The target is a bacterial Tram-like protein.

Target sequence: MNQELSDILIKHGLVLKNTKFLDIHAFSKKKKLICIYGENTNKQCCLILFSFTKSKILLKESLDFEDIFQNISQTLDLNFQNYFIFHQALICSKAKEYLATKGIKNHAFM

Starting minibinder sequence: NPNEPNPYGLTQGEVEGYSAQARKLGREVQAMAEKNPKLDDKLIQGFLAAFKIWLEQPAEAHFKGIEAAQQVVKDAFEAQ

The predicted pose of the binder on its target:
């Protein structure tokens, strides 16, 4: 795992075991996304998106993120106990609320 | 923030130095967890709890002896 991603995860109290990178282009045309999954320190599978887009995250983007997560879970036939989005951009309150209703955690970095 | 008043009288260079040490240790813990799935989860959790203070307030962490917390983590990793 590169240093930037490690710094983001550690800063938010997250260390992963058995980490795997996903080719996000198989699931989305969106740019500046990195996707990983792994096991946290509570034996839970975590699916994580890193968004390096600088444009403010609106409700549309939150719907797209949920769709990406659902497609990944279905394609891999894996049940994830935690979903995270780490994002560089600001997030509007409607987008943040929507993610919360879907059990998706969001954290700004930088 | 390096541009804000520093209540412990540390220079910007000292604060950045402690922040860099914290980031380096965090990367080492992440790398060990990736390579050794048997690394004790509770030990990693304890490290992360102490480490959070170090990342957020490096001057305070220095004052509170965060080095002792680092030694506990190192000793535990060496015992595995």
């Amino acid at each position: 795992m590169n240093q930037e991603l490690s710094d983001i995860l550690i800063k938010h109290g997250l260390v992963l075991k058995n980490t795997k990178f996903l080719d996000i282009h198989a699931f989305s045309k969106k740019k500046k996304l990195i996707c990983i999954y792994g096991e946290n320190t509570n034996k839970q599978c975590c699916l994580i998106l890193f968004s390096f887009t600088k444009s403010k995250i609106l409700l549309k983007e939150s719907l797209d993120f949920e769709d990406i997560f659902q497609n990944i879970s279905q394609t891999l036939d894996l049940n994830f106990q935690n979903y995270f989005i780490f994002h560089q951009a600001l997030i509007c309150s409607k987008a943040k609320e929507y993610l919360a209703t879907k059990g998706i955690k969001n954290h700004a970095f930088m | 923030n390096p541009n804000e008043p520093n209540p412990y009288g540390l220079t910007q260079g000292e604060v950045e130095g402690y922040s860099a040490q914290a980031r380096k240790l965090g990367r080492e813990v992440q790398a060990m967890a990736e390579k050794n799935p048997k690394l004790d989860d509770k030990l990693i959790q304890g490290f992360l709890a102490a480490f959070k203070i170090w990342l957020e307030q490096p001057a305070e962490a220095h004052f509170k002896g965060i080095e002792a917390a680092q030694q506990v983590v190192k000793d535990a990793f060496e015992a595995q």

Every structure here, and every gain, loss or lack of change, is computed rather than measured.

What happens if we make R27K in the binder's first helix together with P37Y in the loop that follows? The starting design, our parent for now, has no reliable placement on the target, so neither Arg27 nor Pro37 has a contact we can name.

The pair is predicted to be harmful and is dropped. The variant cannot be placed either. One substitution keeps a positive charge and the other frees a constrained backbone, but this trial cannot separate their effects.

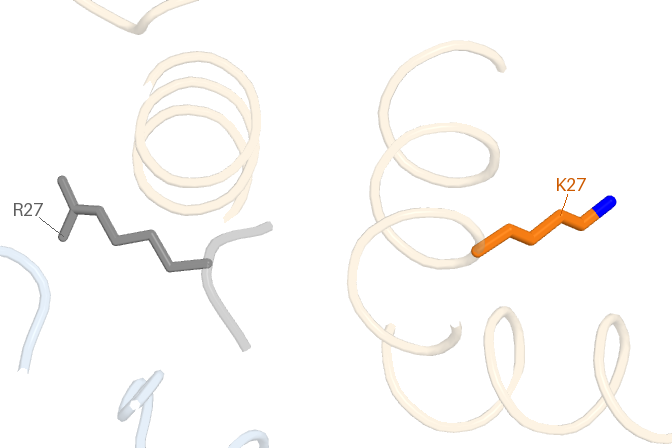
R27K, with the old binder laid onto the new pose, the old side chain gray and the new one orange; target residues, blue in these close-ups, are too distant to appear here. Each close-up shows one of several predicted models, with close polar atoms joined by dashes; a bond that most other predictions lack is treated as absent in the text.

Would L48R, which puts a long, charged side chain on the second helix, do better? Binder Leu48 has no known partner in the parent.

The result is a predicted loss, and leucine stays. The binder's position remains uncertain, so we can only guess that this site prefers a nonpolar side chain.

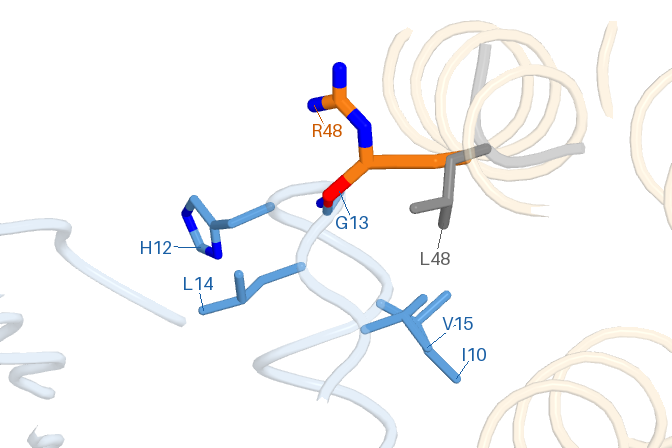
L48R, with target Ile10, His12, Gly13, Leu14 and Val15.

How does P37Y fare alone? As before, we cannot say what the binder's loop residue Pro37 touches.

It is predicted to be harmful and is set aside. No dependable complex emerges. Proline restricts the backbone, so the loop may need a stiffness that tyrosine cannot supply.

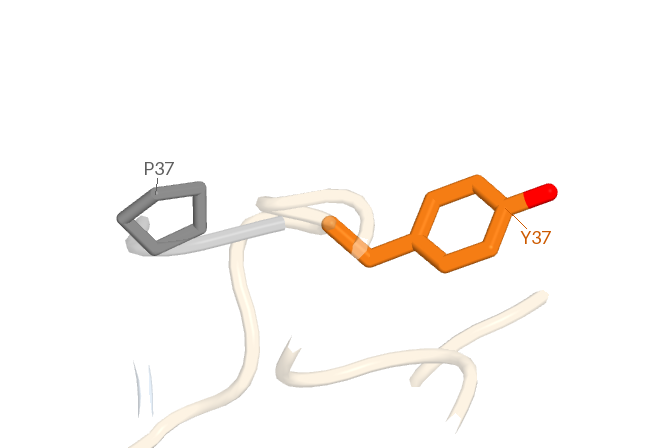
P37Y, with the old binder overlaid on the new pose and no target residue near enough to draw.

What about adding a proline, with D41P near the start of the second helix? Binder Asp41 has no assignable contact in the parent.

This is a predicted loss, so aspartate remains. The substitution removes both a negative charge and a backbone hydrogen-bond donor, but without a trustworthy pose we cannot tell whether either matters.

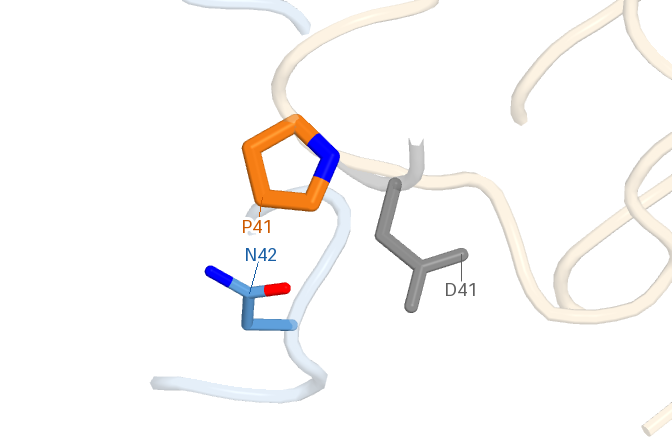
D41P near target Asn42, with the old binder laid onto the new pose.

Can the second helix trade a branched hydrocarbon for a positive charge, as in I44R? Any partners of binder Ile44 are unresolved in the parent.

The trade is predicted to be harmful and is not kept. Arginine may be a poor stand-in for a compact, greasy residue, though the variant offers no reliable contacts to confirm it.

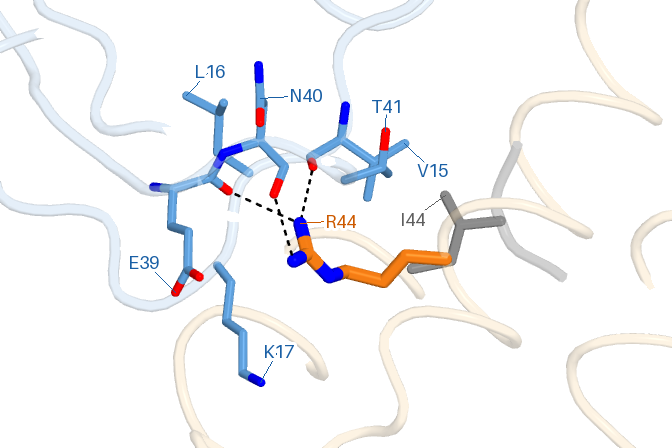
I44R, with target Val15, Leu16, Lys17, Glu39, Asn40 and Thr41.

Suppose we combine N36L in the loop with I53K in the second helix: which way does the design move? Neither Asn36 nor Ile53 of the binder can be matched to a target residue.

It moves toward a predicted loss, and the parent stands. One site becomes nonpolar and the other charged, but the docking stays ambiguous and neither can be singled out.

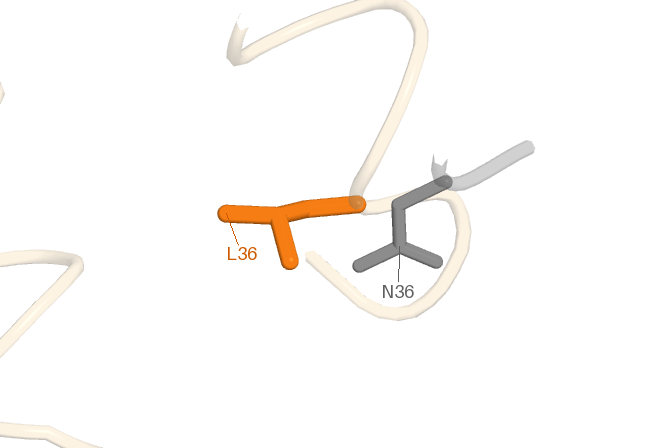
N36L, with the old binder overlaid on the new pose and no target residue in range.

Does a large aromatic ring on the first helix, through A33W, make a difference? Binder Ala33 offers only a methyl group and has no established contact.

Tryptophan is predicted to be harmful, so alanine stays. The extra bulk may crowd its neighbours, but there is no settled interface to explain the result.

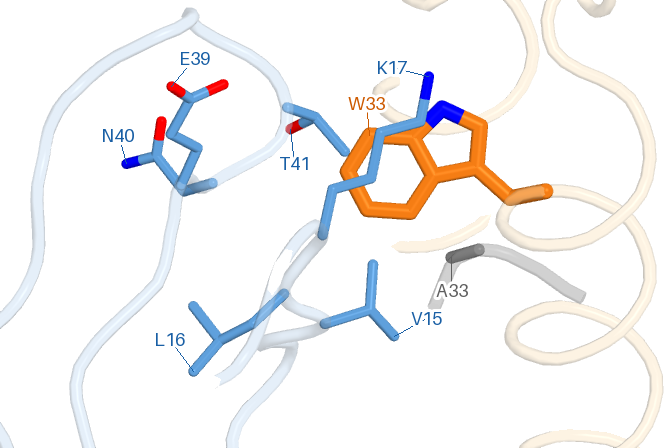
A33W, with target residues including Val15, Lys17, Glu39 and Thr41.

What if Q30V and E34I make the first helix more hydrophobic? Binder Gln30 and Glu34 are both polar, and their partners in the parent are unknown.

Together they give a predicted loss and are discarded. The binder still has no clear position. Valine and isoleucine branch close to the backbone, which can be awkward in a helix, and lost polar groups could also contribute.

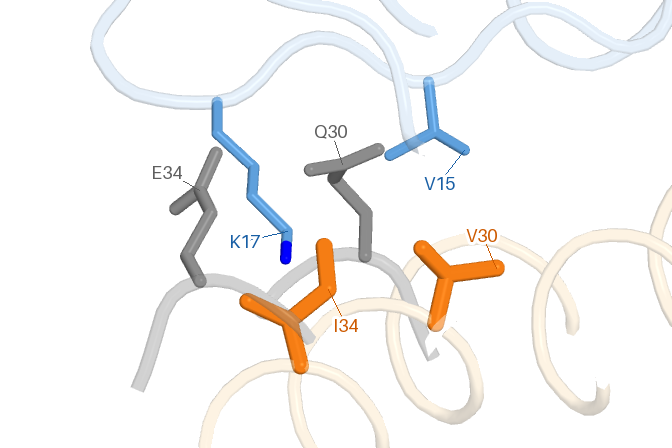
Q30V and E34I near target Val15 and Lys17, with the old binder laid onto the new pose.

How much can a single methylene group matter? E34D shortens binder Glu34, which has no defined contact, while keeping its negative charge on the first helix.

The predicted gain is large, and this variant becomes the parent. The binder now takes a well-defined position, with Asp34 hydrogen-bonded to the backbone of target Met1. The shorter side chain may hold its carboxylate at a better distance with less freedom to move, although that bond may not account for the whole change.

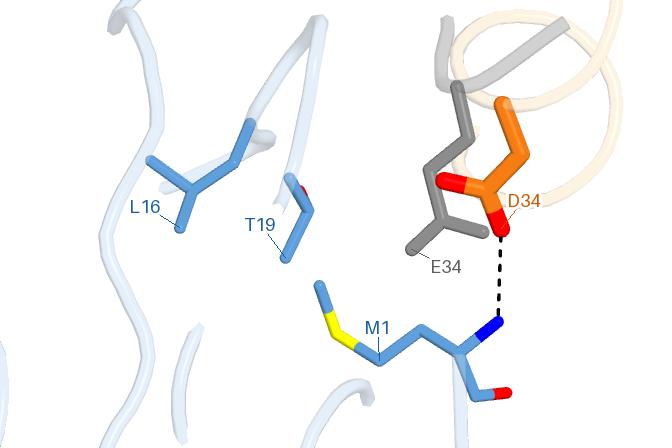
E34D, with target Met1, Leu16 and Thr19.

Would a smaller, more polar ring suit the second helix? F51H replaces binder Phe51, which rests against target Ile10.

The substitution is predicted to be helpful and joins E34D in the parent. His51 still lies against Ile10. Elsewhere, binder Arg27 comes into contact with target Asp7, while binder Val29 loses touch with target Val15. Histidine seems to preserve the ring contact while letting the binder sit a little differently.

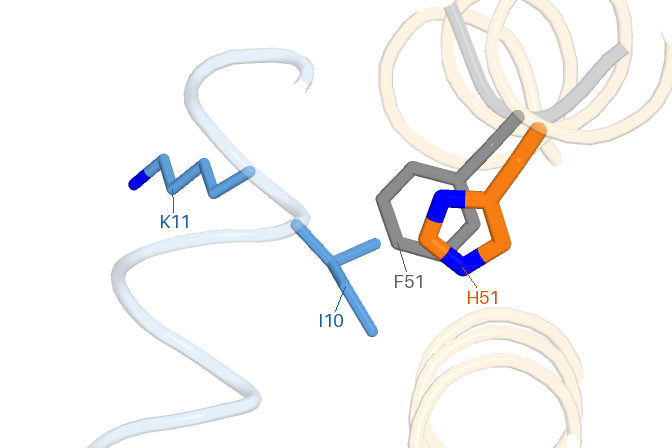
F51H, with target Ile10 and Lys11.

What follows from making D34L and L48A at once? On the first helix, binder Asp34 bonds to the backbone of target Met1; on the second, Leu48 nestles against target Gly13, Leu14 and Val15.

A large predicted loss follows, and neither is kept. The binder no longer has a dependable placement. Leucine's side chain cannot make aspartate's hydrogen bond, and alanine covers much less surface than leucine. Either could be responsible, and this trial does not tell them apart.

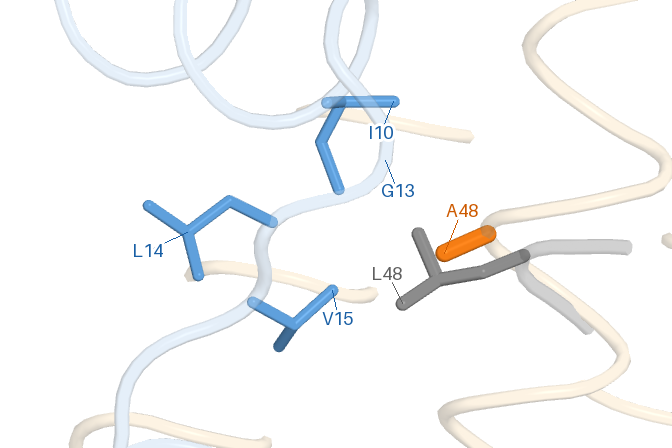
L48A, with target Ile10, Gly13, Leu14 and Val15.

Could lysine, with its long hydrocarbon stem, serve at that second-helix site? L48K alone replaces the binder leucine that covers target Gly13, Leu14 and Val15.

It is predicted to be very harmful, and Leu48 is retained. The defined pose disappears. Burying a charged tip against this largely nonpolar patch is probably costly, which would also fit the earlier result with arginine.

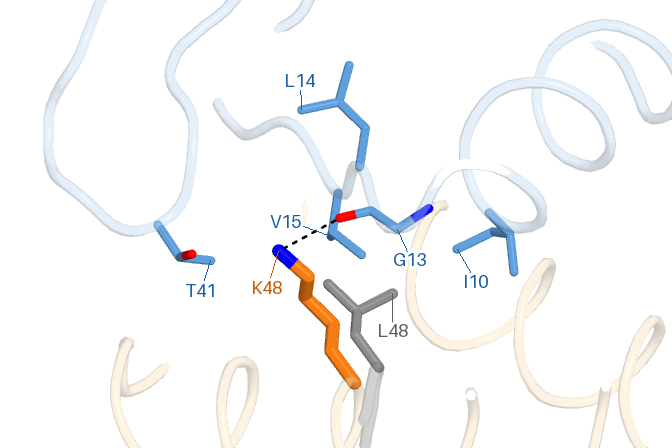
L48K, with target Ile10, Gly13, Leu14, Val15 and Thr41.

Does P37Y behave differently in the present parent? Here the binder's loop residue Pro37 makes a backbone hydrogen bond to target Lys17 and leans on target Asn18.

Again it is a predicted loss, so proline stays. Tyr37 keeps the backbone bond and gives up Asn18, while pressing against target Lys17 and Glu39 and hydrogen-bonding to the latter. Added contacts, then, need not improve a design. Proline's hold on the loop's shape, or its fit against Asn18, may be worth more.

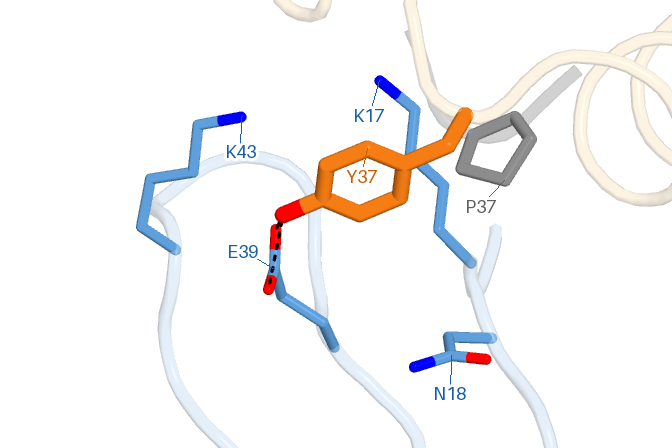
P37Y, with target Lys17, Asn18, Glu39 and Lys43.

How does the second helix take to an aromatic ring in I44Y? Binder Ile44 sits against target Val15 and Thr41.

Tyrosine brings a large predicted loss and is rejected. The complex can no longer be modelled with confidence. The ring is probably too big for the space that isoleucine fills, and the earlier loss with arginine is consistent with a preference for something compact and nonpolar.

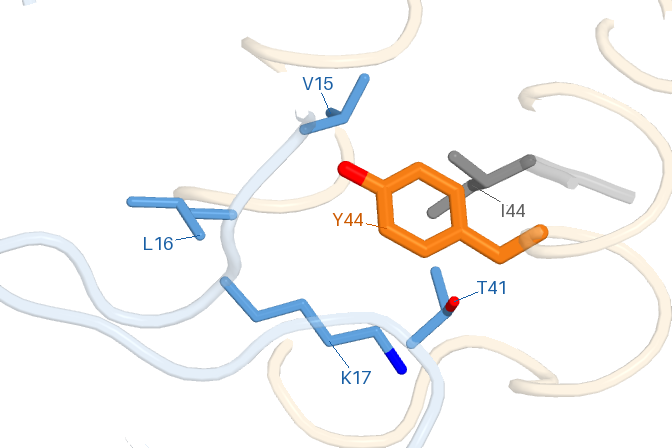
I44Y, with target Val15, Leu16, Lys17 and Thr41.

What does reversing a charge in the loop do? K38E changes binder Lys38, which only grazes target Lys17.

The reversal is predicted to be harmless but offers no clear gain, so the parent keeps lysine. Glu38 also just brushes Lys17, and binder Arg27 stops resting on target Asp7. Opposite charges might be expected to attract, but so glancing a contact, probably exposed to water, seems to matter little.

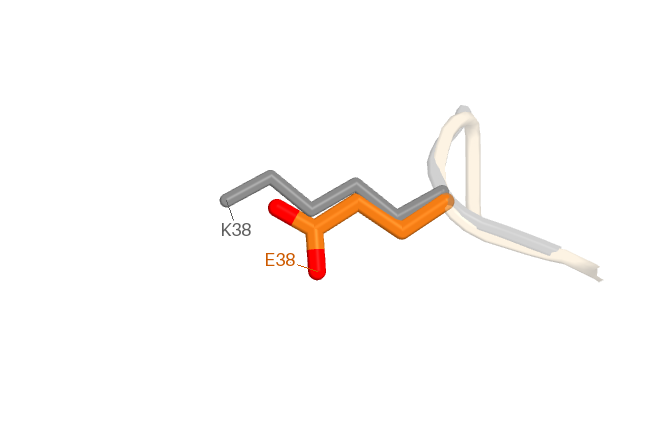
K38E, with no target residue close enough to be drawn.

What should we expect from L43P, early in the second helix, together with Q70H in the third? Neither Leu43 nor Gln70 of the binder keeps up a contact with the target.

The pair is predicted to be very helpful, and both are carried forward. Pro43 and His70 make no lasting target contact either. Binder Arg23 now lies against target Asp7, while binder Arg27 loses its close packing there, though it has a salt bridge to that residue. These contacts do not readily explain so large a gain. Proline can suit the first turn of a helix and might steady the neighbouring loop, but neither substitution was tried alone, so the credit belongs to the pair.

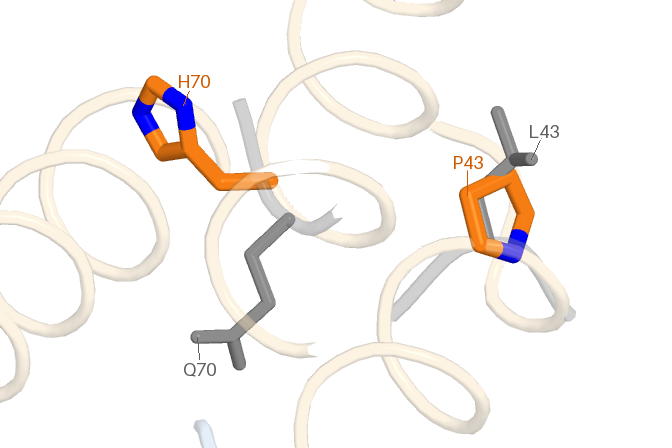
L43P and Q70H, with no target residue near enough to show.

The best design overall carries E34D, L43P, F51H and Q70H. It has a confidently modelled interface and represents a large predicted gain over the start.

Its sequence: NPNEPNPYGLTQGEVEGYSAQARKLGREVQAMADKNPKLDDKPIQGFLAAHKIWLEQPAEAHFKGIEAAHQVVKDAFEAQ

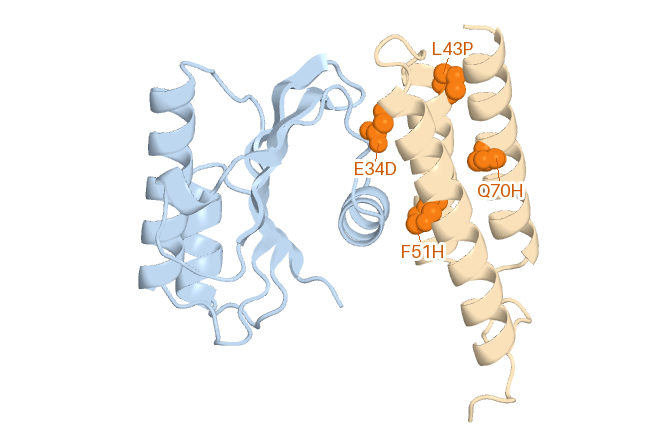
The whole final complex, with the target pale blue, the binder pale orange and the side chains that differ from the start as orange spheres.

So what does this target want from a binder? The predictions favor a helix that lays medium-sized nonpolar side chains on the patch around target Val15. Binder Leu48 covers target Ile10, Gly13, Leu14 and Val15, while binder Ile44 meets target Val15 and Thr41. Further along, histidine is preferred to phenylalanine at binder position 51, against target Ile10, and binder Leu55 rests on target Lys11.

Around that core, the modelled interface is largely polar and often uses the target's backbone. A short acidic side chain is favored at binder position 34, where it reaches the backbone of target Met1. Binder Gln30 bonds to the backbone of target Leu16, and binder Gln45 to target Asn42 and the backbone of Thr41. The binder's own backbone, at Pro37 and Leu39, bonds to target Lys17. Charges are matched as well: binder Arg23 and Arg27 face target Asp7, and binder Asp41 forms salt bridges with target Lys17 and Lys43. Several of these roles rest on the modelled structure alone.

The predictions argue against a positive charge at binder positions 44 and 48, a bulky ring at 44, and tyrosine in place of Pro37. They favor keeping Asp34 and Leu48 intact, and retaining Pro43 and His70 together even though neither steadily touches the target.